# Designing a small helical binder for ADP-ribose pyrophosphatase

A phenylalanine, set in a loop between a proline and a lysine, is the most distinctive residue at this site on ADP-ribose pyrophosphatase from Bacteroidota. Nearby lie a loop with two consecutive prolines and the enzyme's last helix.

Target sequence: MSYTYKYPRPAVTADMIVLADKSEPKILLIQRRDEPFKGCWAFPGGFMDMDETTEQCAIRELKEETGLEVGEVKQVGAYSSVDRDPRGRTITVAYVAHIPQALPVMGLDDAAEAKWWPIDALPPLAFDHAQILQDALKG

Starting binder, 93 residues: GREEALKLLEELLELAKQKKPEETARLKNRLYELVKSDKELRKKMAKLFKEPDDAAAEAFERYGFGLAFNIFLEELSKGKPSSASEAFRALAQ

Predicted structure:
């Protein structure tokens, strides 16, 4: 379905930061299969549908891309730097969930791989996800 | 080694100036693997994260090298001159 707007508007995405294990913190990341940032790792996430909130989008994308379901999430913030997404003008809203332990996950949908990473041994991150992660860890 | 890291940093900065983000991911991945496997190079890069007013310094202090390095690469990909100059100096030694 396509939409026509009188005024230009950015796309909205949502991203889901899942942190596991308080003693040895790990984060759930997916490896990007396509450009931009092919081969880099990113939070599960994607474009918001017209019939959902950004929170619903983050939870849905997490399940679609990794099979993981979470309950309570907290908003980290909105990120709107003009050049953050080379695909076009995009604003993302990031959410964080904390779970007791890393659960089995599988790369689904367009993700090449889904994996838990120790916070002190991160892979190369896509977009502005390093800054977003730092914000989430502070909060 | 060191010479490869310098070449990759120069290429990454040039791509940022040209706003060619598709190619930056490959350079970031190569830099990351090089730094991961080269203990001396990692030591040189870690010096960048101990300066009080470095963008990545807080991340290094609180969460370790991996997050700090990612923040450094994120800033470098946007062509931030001070980070690039410091990286070139550290690796030139």

Every structure and binding effect here is a model's presumably sensible guess, not a measurement. Each variant is made from the running best and compared with it. Substitutions are always in the binder, and target residues are marked as such.

1. How does binding change with phenylalanine in place of both Glu22 and Lys28, asparagine in place of Thr24 and glutamate in place of Ala59? Lys28 hydrogen-bonds to the backbone of target Leu125; the others make little or no contact. Prediction: binding erodes sharply. Phe28 rests on target Pro124 without that bond, and the binder loses packing against target Phe37 and Pro86 and a salt bridge to target Lys138. The added rings may unseat helix 2.

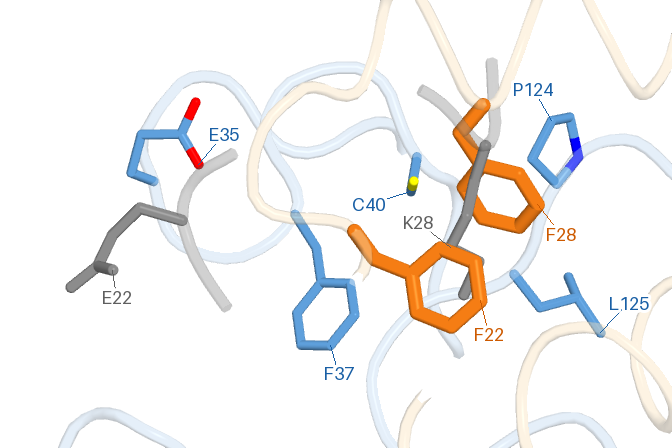
Phenylalanine in place of Lys28 and Glu22 (old side chains gray, new orange), with target Glu35, Phe37, Pro124 and Leu125 (blue). Dashes in these pictures mark polar contacts in a single prediction; the text goes by what most predictions agree on, which may be fewer bonds.

2. Does binding become more or less favourable with valine in place of Pro21 and aspartate in place of Glu22? In helix 2, Pro21 lies against target Pro86, and Glu22 grazes target Glu35. Prediction: favourability goes up, and this becomes the running best. Asp22 takes over the Pro86 contact, while Val21 brushes target Phe37 and Asp83. The shorter acid may fit these loops better, though either substitution could be responsible.

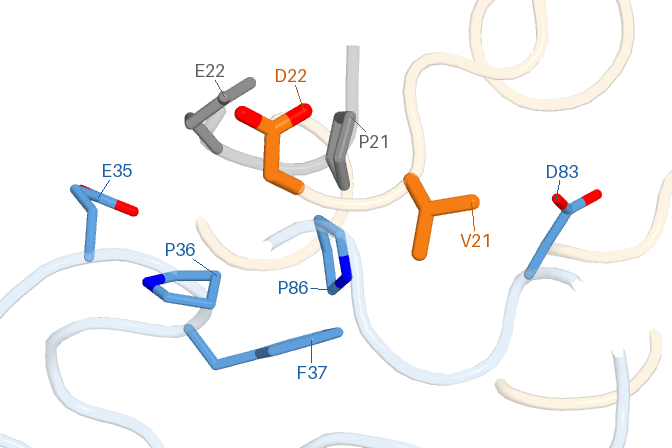
Aspartate in place of Glu22 and valine in place of Pro21, with target Glu35, Phe37, Asp83 and Pro86.

3. What is the net effect of histidine in place of Tyr32 and leucine in place of Glu74? Tyr32 covers target Pro123 and Pro124; Glu74, in helix 5, hydrogen-bonds to the target backbone from His129 to Gln131. Prediction: a net gain, and both are carried forward. His32 keeps the Pro124 contact, and Leu74 leans on target Asp128 and Gln131. Perhaps not having to strip water from a charge offsets the lost bonds, but histidine may contribute too.

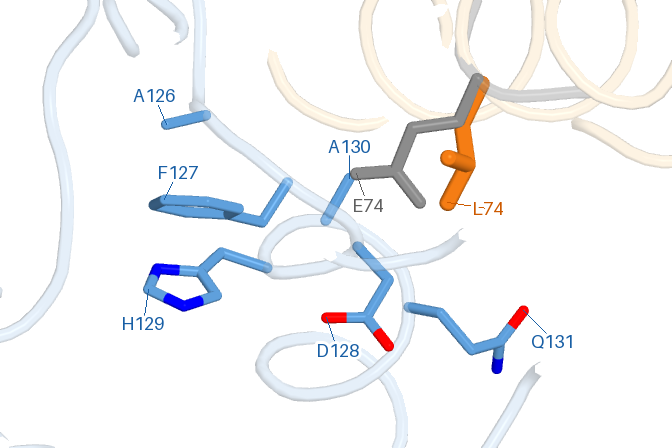
Leucine in place of Glu74, with target Asp128, His129, Ala130 and Gln131.

4. Is binding stronger or weaker with asparagine in place of both Asp22 and Ala59? Asp22 sits against target Pro86, and Ala59 skims target Gln134. Prediction: weaker. Asn22 adds contact with target Pro36, but binder Glu58 loses its salt bridge to target Lys138. Asn59, now close to that lysine, may disturb the pair.

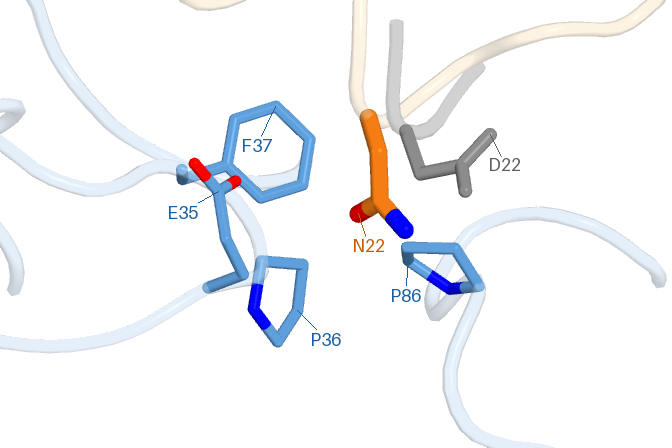
Asparagine in place of Asp22, with target Pro36 and Pro86.

5. What happens to binding with phenylalanine in place of Leu12, alanine in place of Ser37, leucine in place of Glu51 and asparagine in place of Tyr63? Only Tyr63 has steady contact, lying against target Leu137 and bonding to its backbone. Prediction: binding erodes. Asn63 turns to target Asp120 and Ala121, and the Glu58 salt bridge disappears. New backbone bonds apparently cannot replace a ring against the target's last helix.

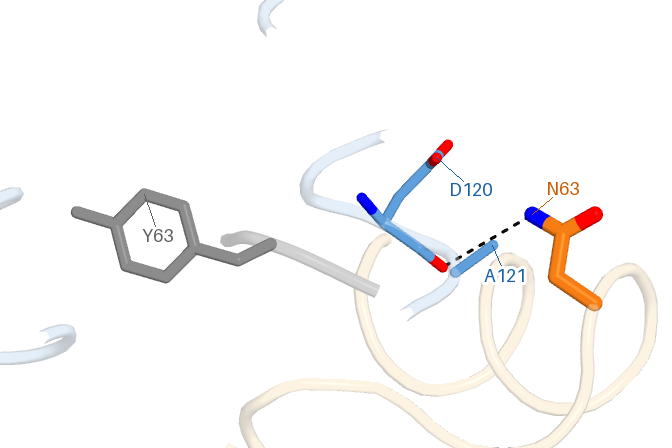
Asparagine in place of Tyr63, with target Asp120 and Ala121 and the old binder laid onto the new pose.

6. How is favourability affected by glutamate in place of Asp22, asparagine in place of Glu58, methionine in place of Leu67 and aspartate in place of Glu75? Leu67 nestles among target Leu122, Ala130, Leu133 and Gln134. The three acids respectively meet target Pro86, Lys138 and, faintly, Gln131. Prediction: it drops steeply. The salt bridge goes, Met67 loses target Ala130, and Glu22 approaches the like charge of target Glu35. Each plausibly costs something.

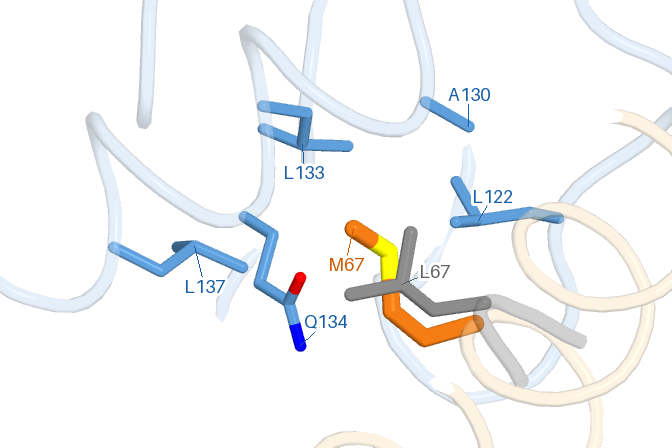
Methionine in place of Leu67, with target Leu122, Ala130, Leu133 and Gln134.

7. What is the net result of arginine in place of Tyr63, leucine in place of Gly66, glutamine in place of Asn70 and tryptophan in place of Leu74? Asn70 bonds to the backbone of target Pro123 and Leu125, and Gly66 grazes target Asp120 and Leu122. Tyr63 meets target Leu137, and Leu74 target Asp128 and Gln131. Prediction: a large loss in binding. The binder cannot be placed reliably, possibly because so much added bulk crowds a close-fitting face.

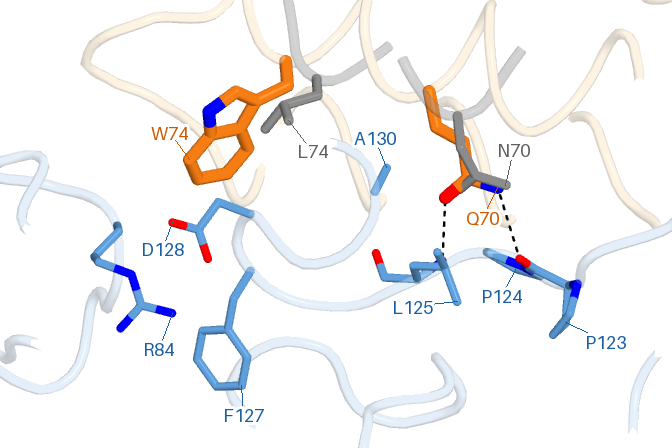
Glutamine in place of Asn70 and tryptophan in place of Leu74, with target Pro123, Leu125 and Asp128.

8. Does binding strengthen or weaken with glutamine in place of Lys19, valine in place of Ala25, phenylalanine in place of Lys28 and lysine in place of Glu75? Ala25 sits against target Phe37; the rest touch only lightly. Prediction: it weakens greatly. The binder shifts, with Val25 and Phe28 reaching target Pro124 while His32 loses it. Larger side chains may pry helix 2 from its seat.

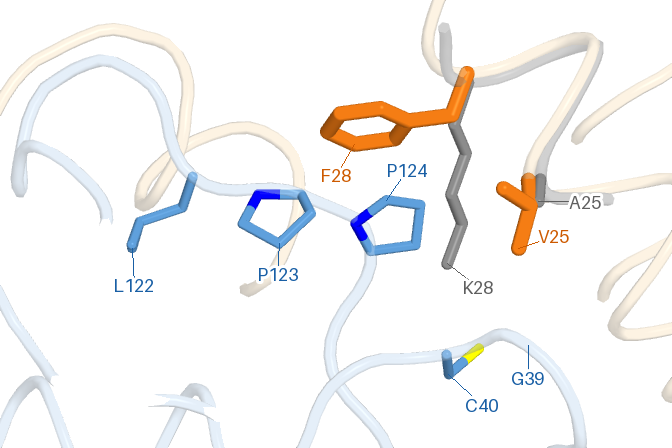
Valine in place of Ala25 and phenylalanine in place of Lys28, with target Cys40 and Pro124 and the old binder laid onto the new pose.

9. How does binding respond to methionine in place of Asp22 and phenylalanine in place of Tyr63? Asp22 contacts target Pro86, and Tyr63 bonds to the backbone of target Leu137. Prediction: binding stays about as it is, and neither is kept. Met22 touches target Pro36 and Pro86. Phe63 gives up the bond but lies across target Leu137 and Lys138, suggesting that the hydroxyl is dispensable.

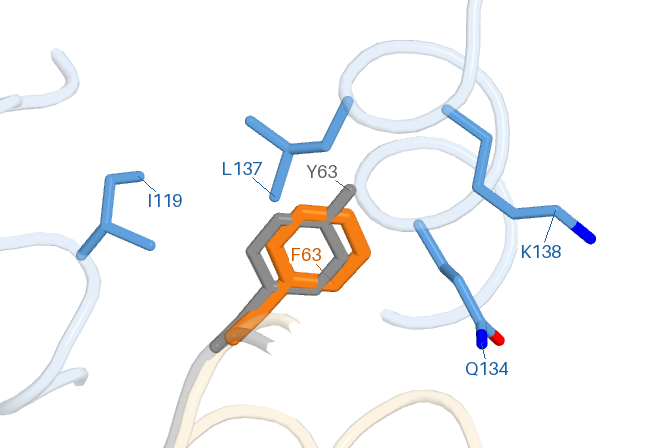
Phenylalanine in place of Tyr63, with target Leu137 and Lys138.

10. Does favourability rise or fall with asparagine in place of Arg62 and aspartate in place of Asn70? Arg62 brushes target Lys138, while Asn70 makes its two backbone bonds. Prediction: it falls. Asp70 keeps the bond to target Leu125 but loses the one to Pro123. A likely reason is that an amide both donates and accepts hydrogen bonds, whereas a carboxylate only accepts.

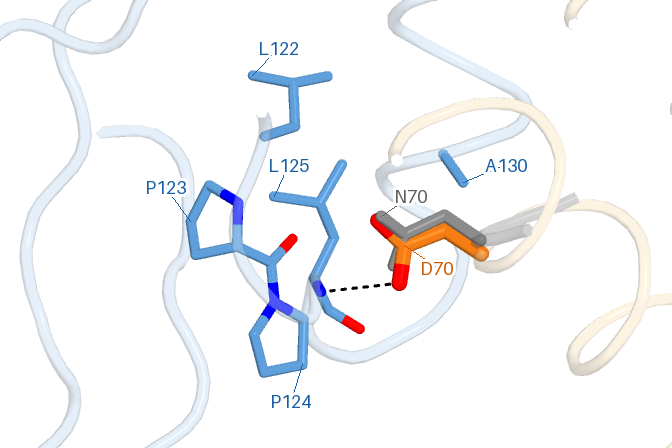
Aspartate in place of Asn70, with target Pro123 and Leu125.

11. On balance, what comes of arginine in place of Leu67 and glutamate in place of Leu74? Leu67 fills the patch around target Leu122 and Leu133; Leu74 meets target Asp128 and Gln131. Prediction: a heavy net loss, with no dependable bound arrangement. Earlier designs accommodate Glu74, so the likelier cause is arginine's charge in a largely nonpolar patch.

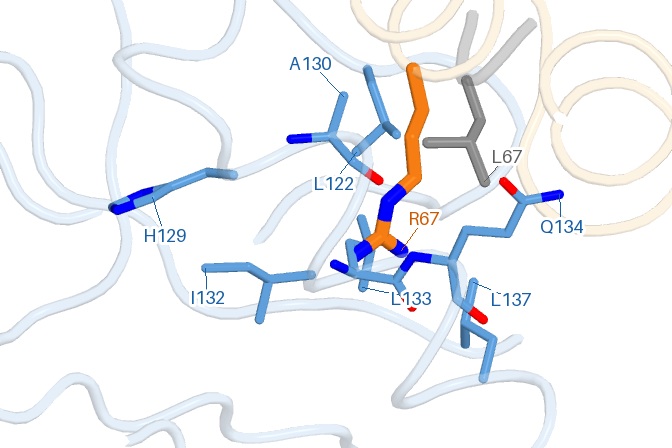
Arginine in place of Leu67, laid onto the earlier pose, with target Leu122, Ala130 and Leu133.

12. Is binding stronger or weaker with glutamate in place of Gln18 and tyrosine in place of His32? Gln18 has no lasting contact, and His32 rests on target Pro124. Prediction: weaker. Tyr32 adds contact with target Pro123 and a backbone bond to target Leu122, so the contacts do not explain the result.

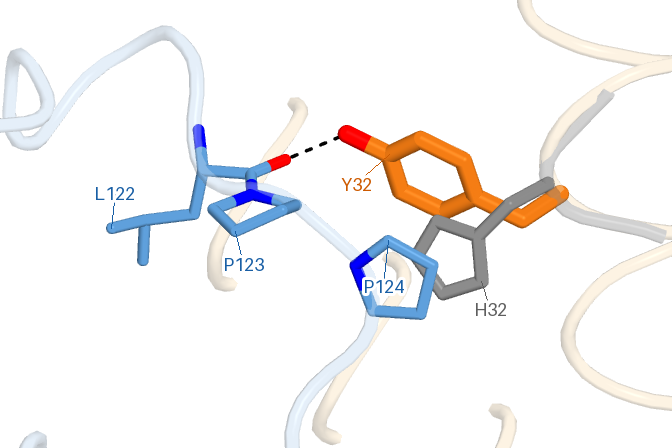
Tyrosine in place of His32, with target Leu122, Pro123 and Pro124.

13. How does binding change with serine in place of Asp22 and tyrosine in place of His32? The old residues lie against target Pro86 and Pro124, respectively. Prediction: it erodes severely. Ser22 adds target Pro36, and Tyr32 again reaches target Leu122 and Pro123. Nothing in these contacts accounts for the drop.

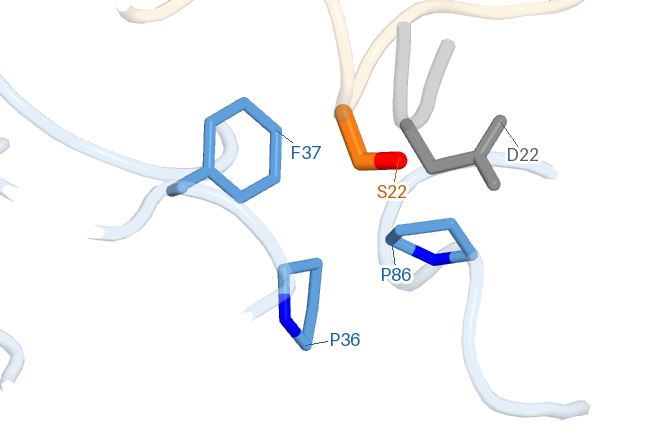
Serine in place of Asp22, with target Pro36, Phe37 and Pro86.

14. What happens to favourability with leucine in place of Ala25 and tyrosine in place of His32? Ala25 faces target Phe37, and His32 target Pro124. Prediction: it goes far down. Leu25 still meets the phenylalanine and Tyr32 repeats its extra contacts, but Glu58 no longer lies against target Lys138. Leucine may be too bulky here, compounding any cost of tyrosine.

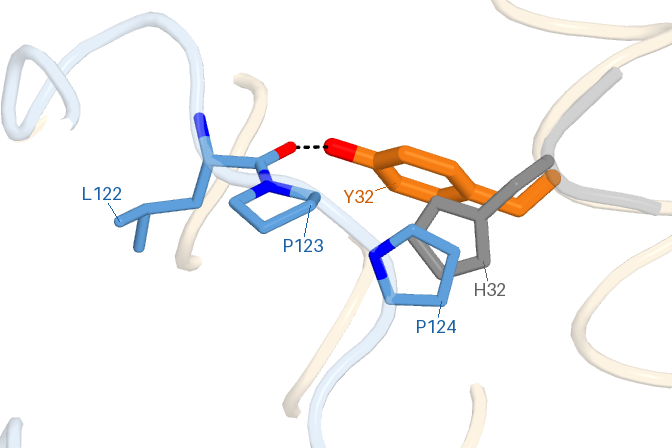
Tyrosine in place of His32, beside target Leu122, Pro123 and Pro124.

15. What is the net effect of lysine in place of Val21, leucine in place of both Asn29 and His32, and serine in place of Ile71? Val21 meets target Phe37, Asn29 skims the loop around target Gly39, His32 touches target Pro124, and Ile71 covers target Ala130 and Gln134. Prediction: a large net loss. Lys21 bonds to the backbone of target Asp83 and both leucines reach target Pro124, but Ser71 hardly reaches its partners. Losing that nonpolar packing may outweigh the additions.

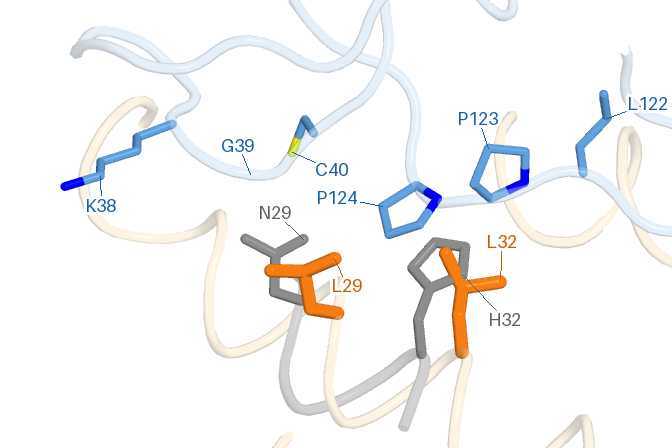
Leucine in place of Asn29 and His32, with target Gly39, Cys40 and Pro124.

16. Does binding strengthen or weaken with glycine in place of Ala25, asparagine in place of Lys28, and tyrosine in place of both Glu58 and Leu67? Ala25 and, faintly, Lys28 touch target Phe37; Glu58 pairs with target Lys138, and Leu67 fills its nonpolar patch. Prediction: it weakens greatly. Tyr67 bonds to the backbone of target Leu122 and Ala130, but the binder shifts, losing the salt bridge and Asn70's bond to target Pro123. The ring may be too large for leucine's place.

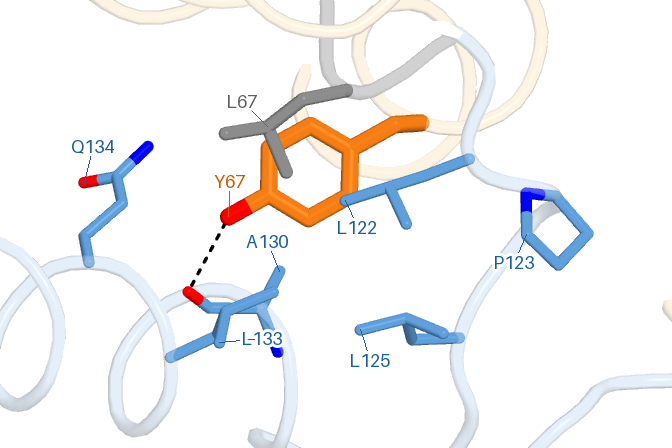
Tyrosine in place of Leu67, with target Leu122, Ala130 and Leu133 and the old binder laid onto the new pose.

17. How does binding respond to leucine in place of Asn29, lysine in place of Arg62, phenylalanine in place of Tyr63 and glutamate in place of Ser82? Asn29 skims target Lys38 to Cys40 and Pro124, Tyr63 holds target Leu137, and the others make little or no contact. Prediction: binding gets a boost, and all four are carried forward. Leu29 settles against target Gly39, Cys40 and Pro124, Phe63 spans target Leu137 and Lys138, and binder Arg26 pairs with target Glu35. Leucine bridging two loops is a plausible reason, though no variant isolates it.

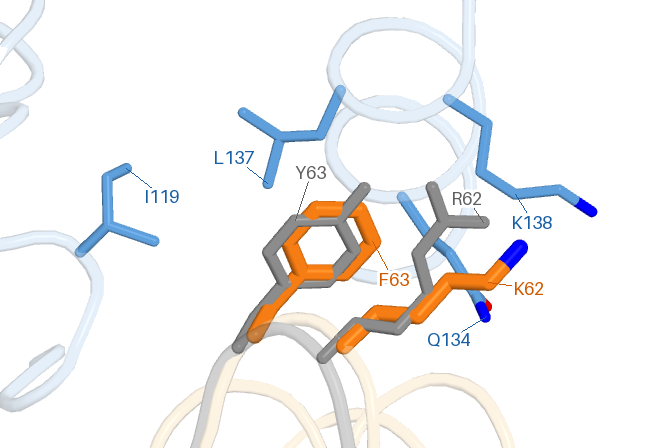
Phenylalanine in place of Tyr63 and lysine in place of Arg62, with target Leu137 and Lys138.

18. How is favourability affected by aspartate in place of Val21, serine in place of Asp22, glutamate in place of Arg26 and phenylalanine in place of His32? Val21 contacts target Phe37 and Pro86, Asp22 and Arg26 meet target Glu35, and His32 touches target Pro124. Prediction: it goes down. Ser22 finds target Pro86 and Phe32 adds target Pro123, but valine's packing is lost, along with salt bridges to target Glu35 and Asp83. The new acids probably suit these acidic loops poorly.

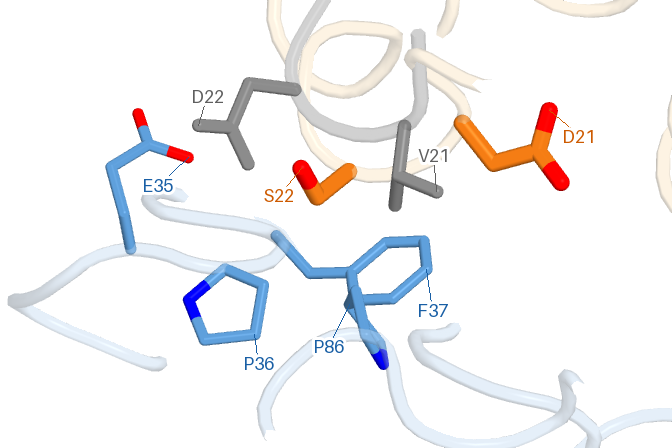
Serine in place of Asp22 and aspartate in place of Val21, with target Glu35, Phe37 and Pro86.

The best design overall is variant 17, predicted to bind far better than the start, with a confidently modelled interface. It carries Val21 and Asp22 from variant 2 and His32 and Leu74 from variant 3, plus Leu29, Lys62, Phe63 and Glu82.

Final sequence: GREEALKLLEELLELAKQKKVDETARLKLRLHELVKSDKELRKKMAKLFKEPDDAAAEAFEKFGFGLAFNIFLLELSKGKPESASEAFRALAQ

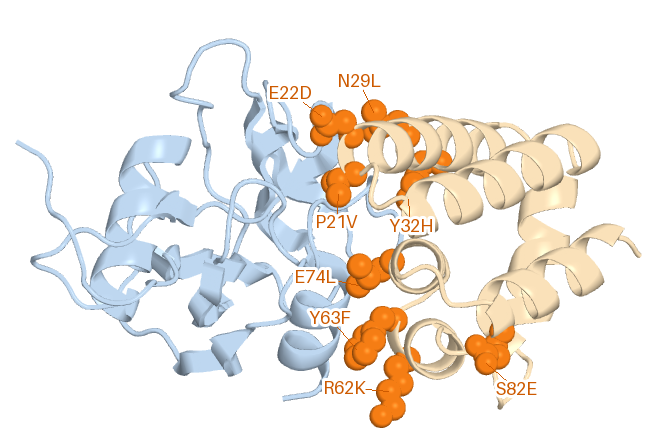
The final complex, target pale blue and binder pale orange, with side chains that differ from the start as orange spheres.

What does this target want from a binder? In helix 5, the predictions favour Leu67 and Ile71 against the patch around target Ala130, an Asn70 amide bonding to the backbone of target Pro123 and Leu125, and Leu74 beside target Asp128. In helix 4, they favour an aromatic ring at position 63 over target Leu137, and Glu58 paired with target Lys138.

Along helix 2, they favour modest sizes: Val21 and Ala25 at target Phe37, and Leu29 and His32 at target Pro124. Binder Lys19 and Arg26 supply positive partners for target Asp83 and Glu35.

Because the substitutions come in groups, the warnings are inferences. The predictions argue against a charge or a large ring at binder position 67, an acid at 70, a small polar residue at 71, extra bulk at 25, phenylalanine at 28 and tyrosine at 32, even where these add contacts.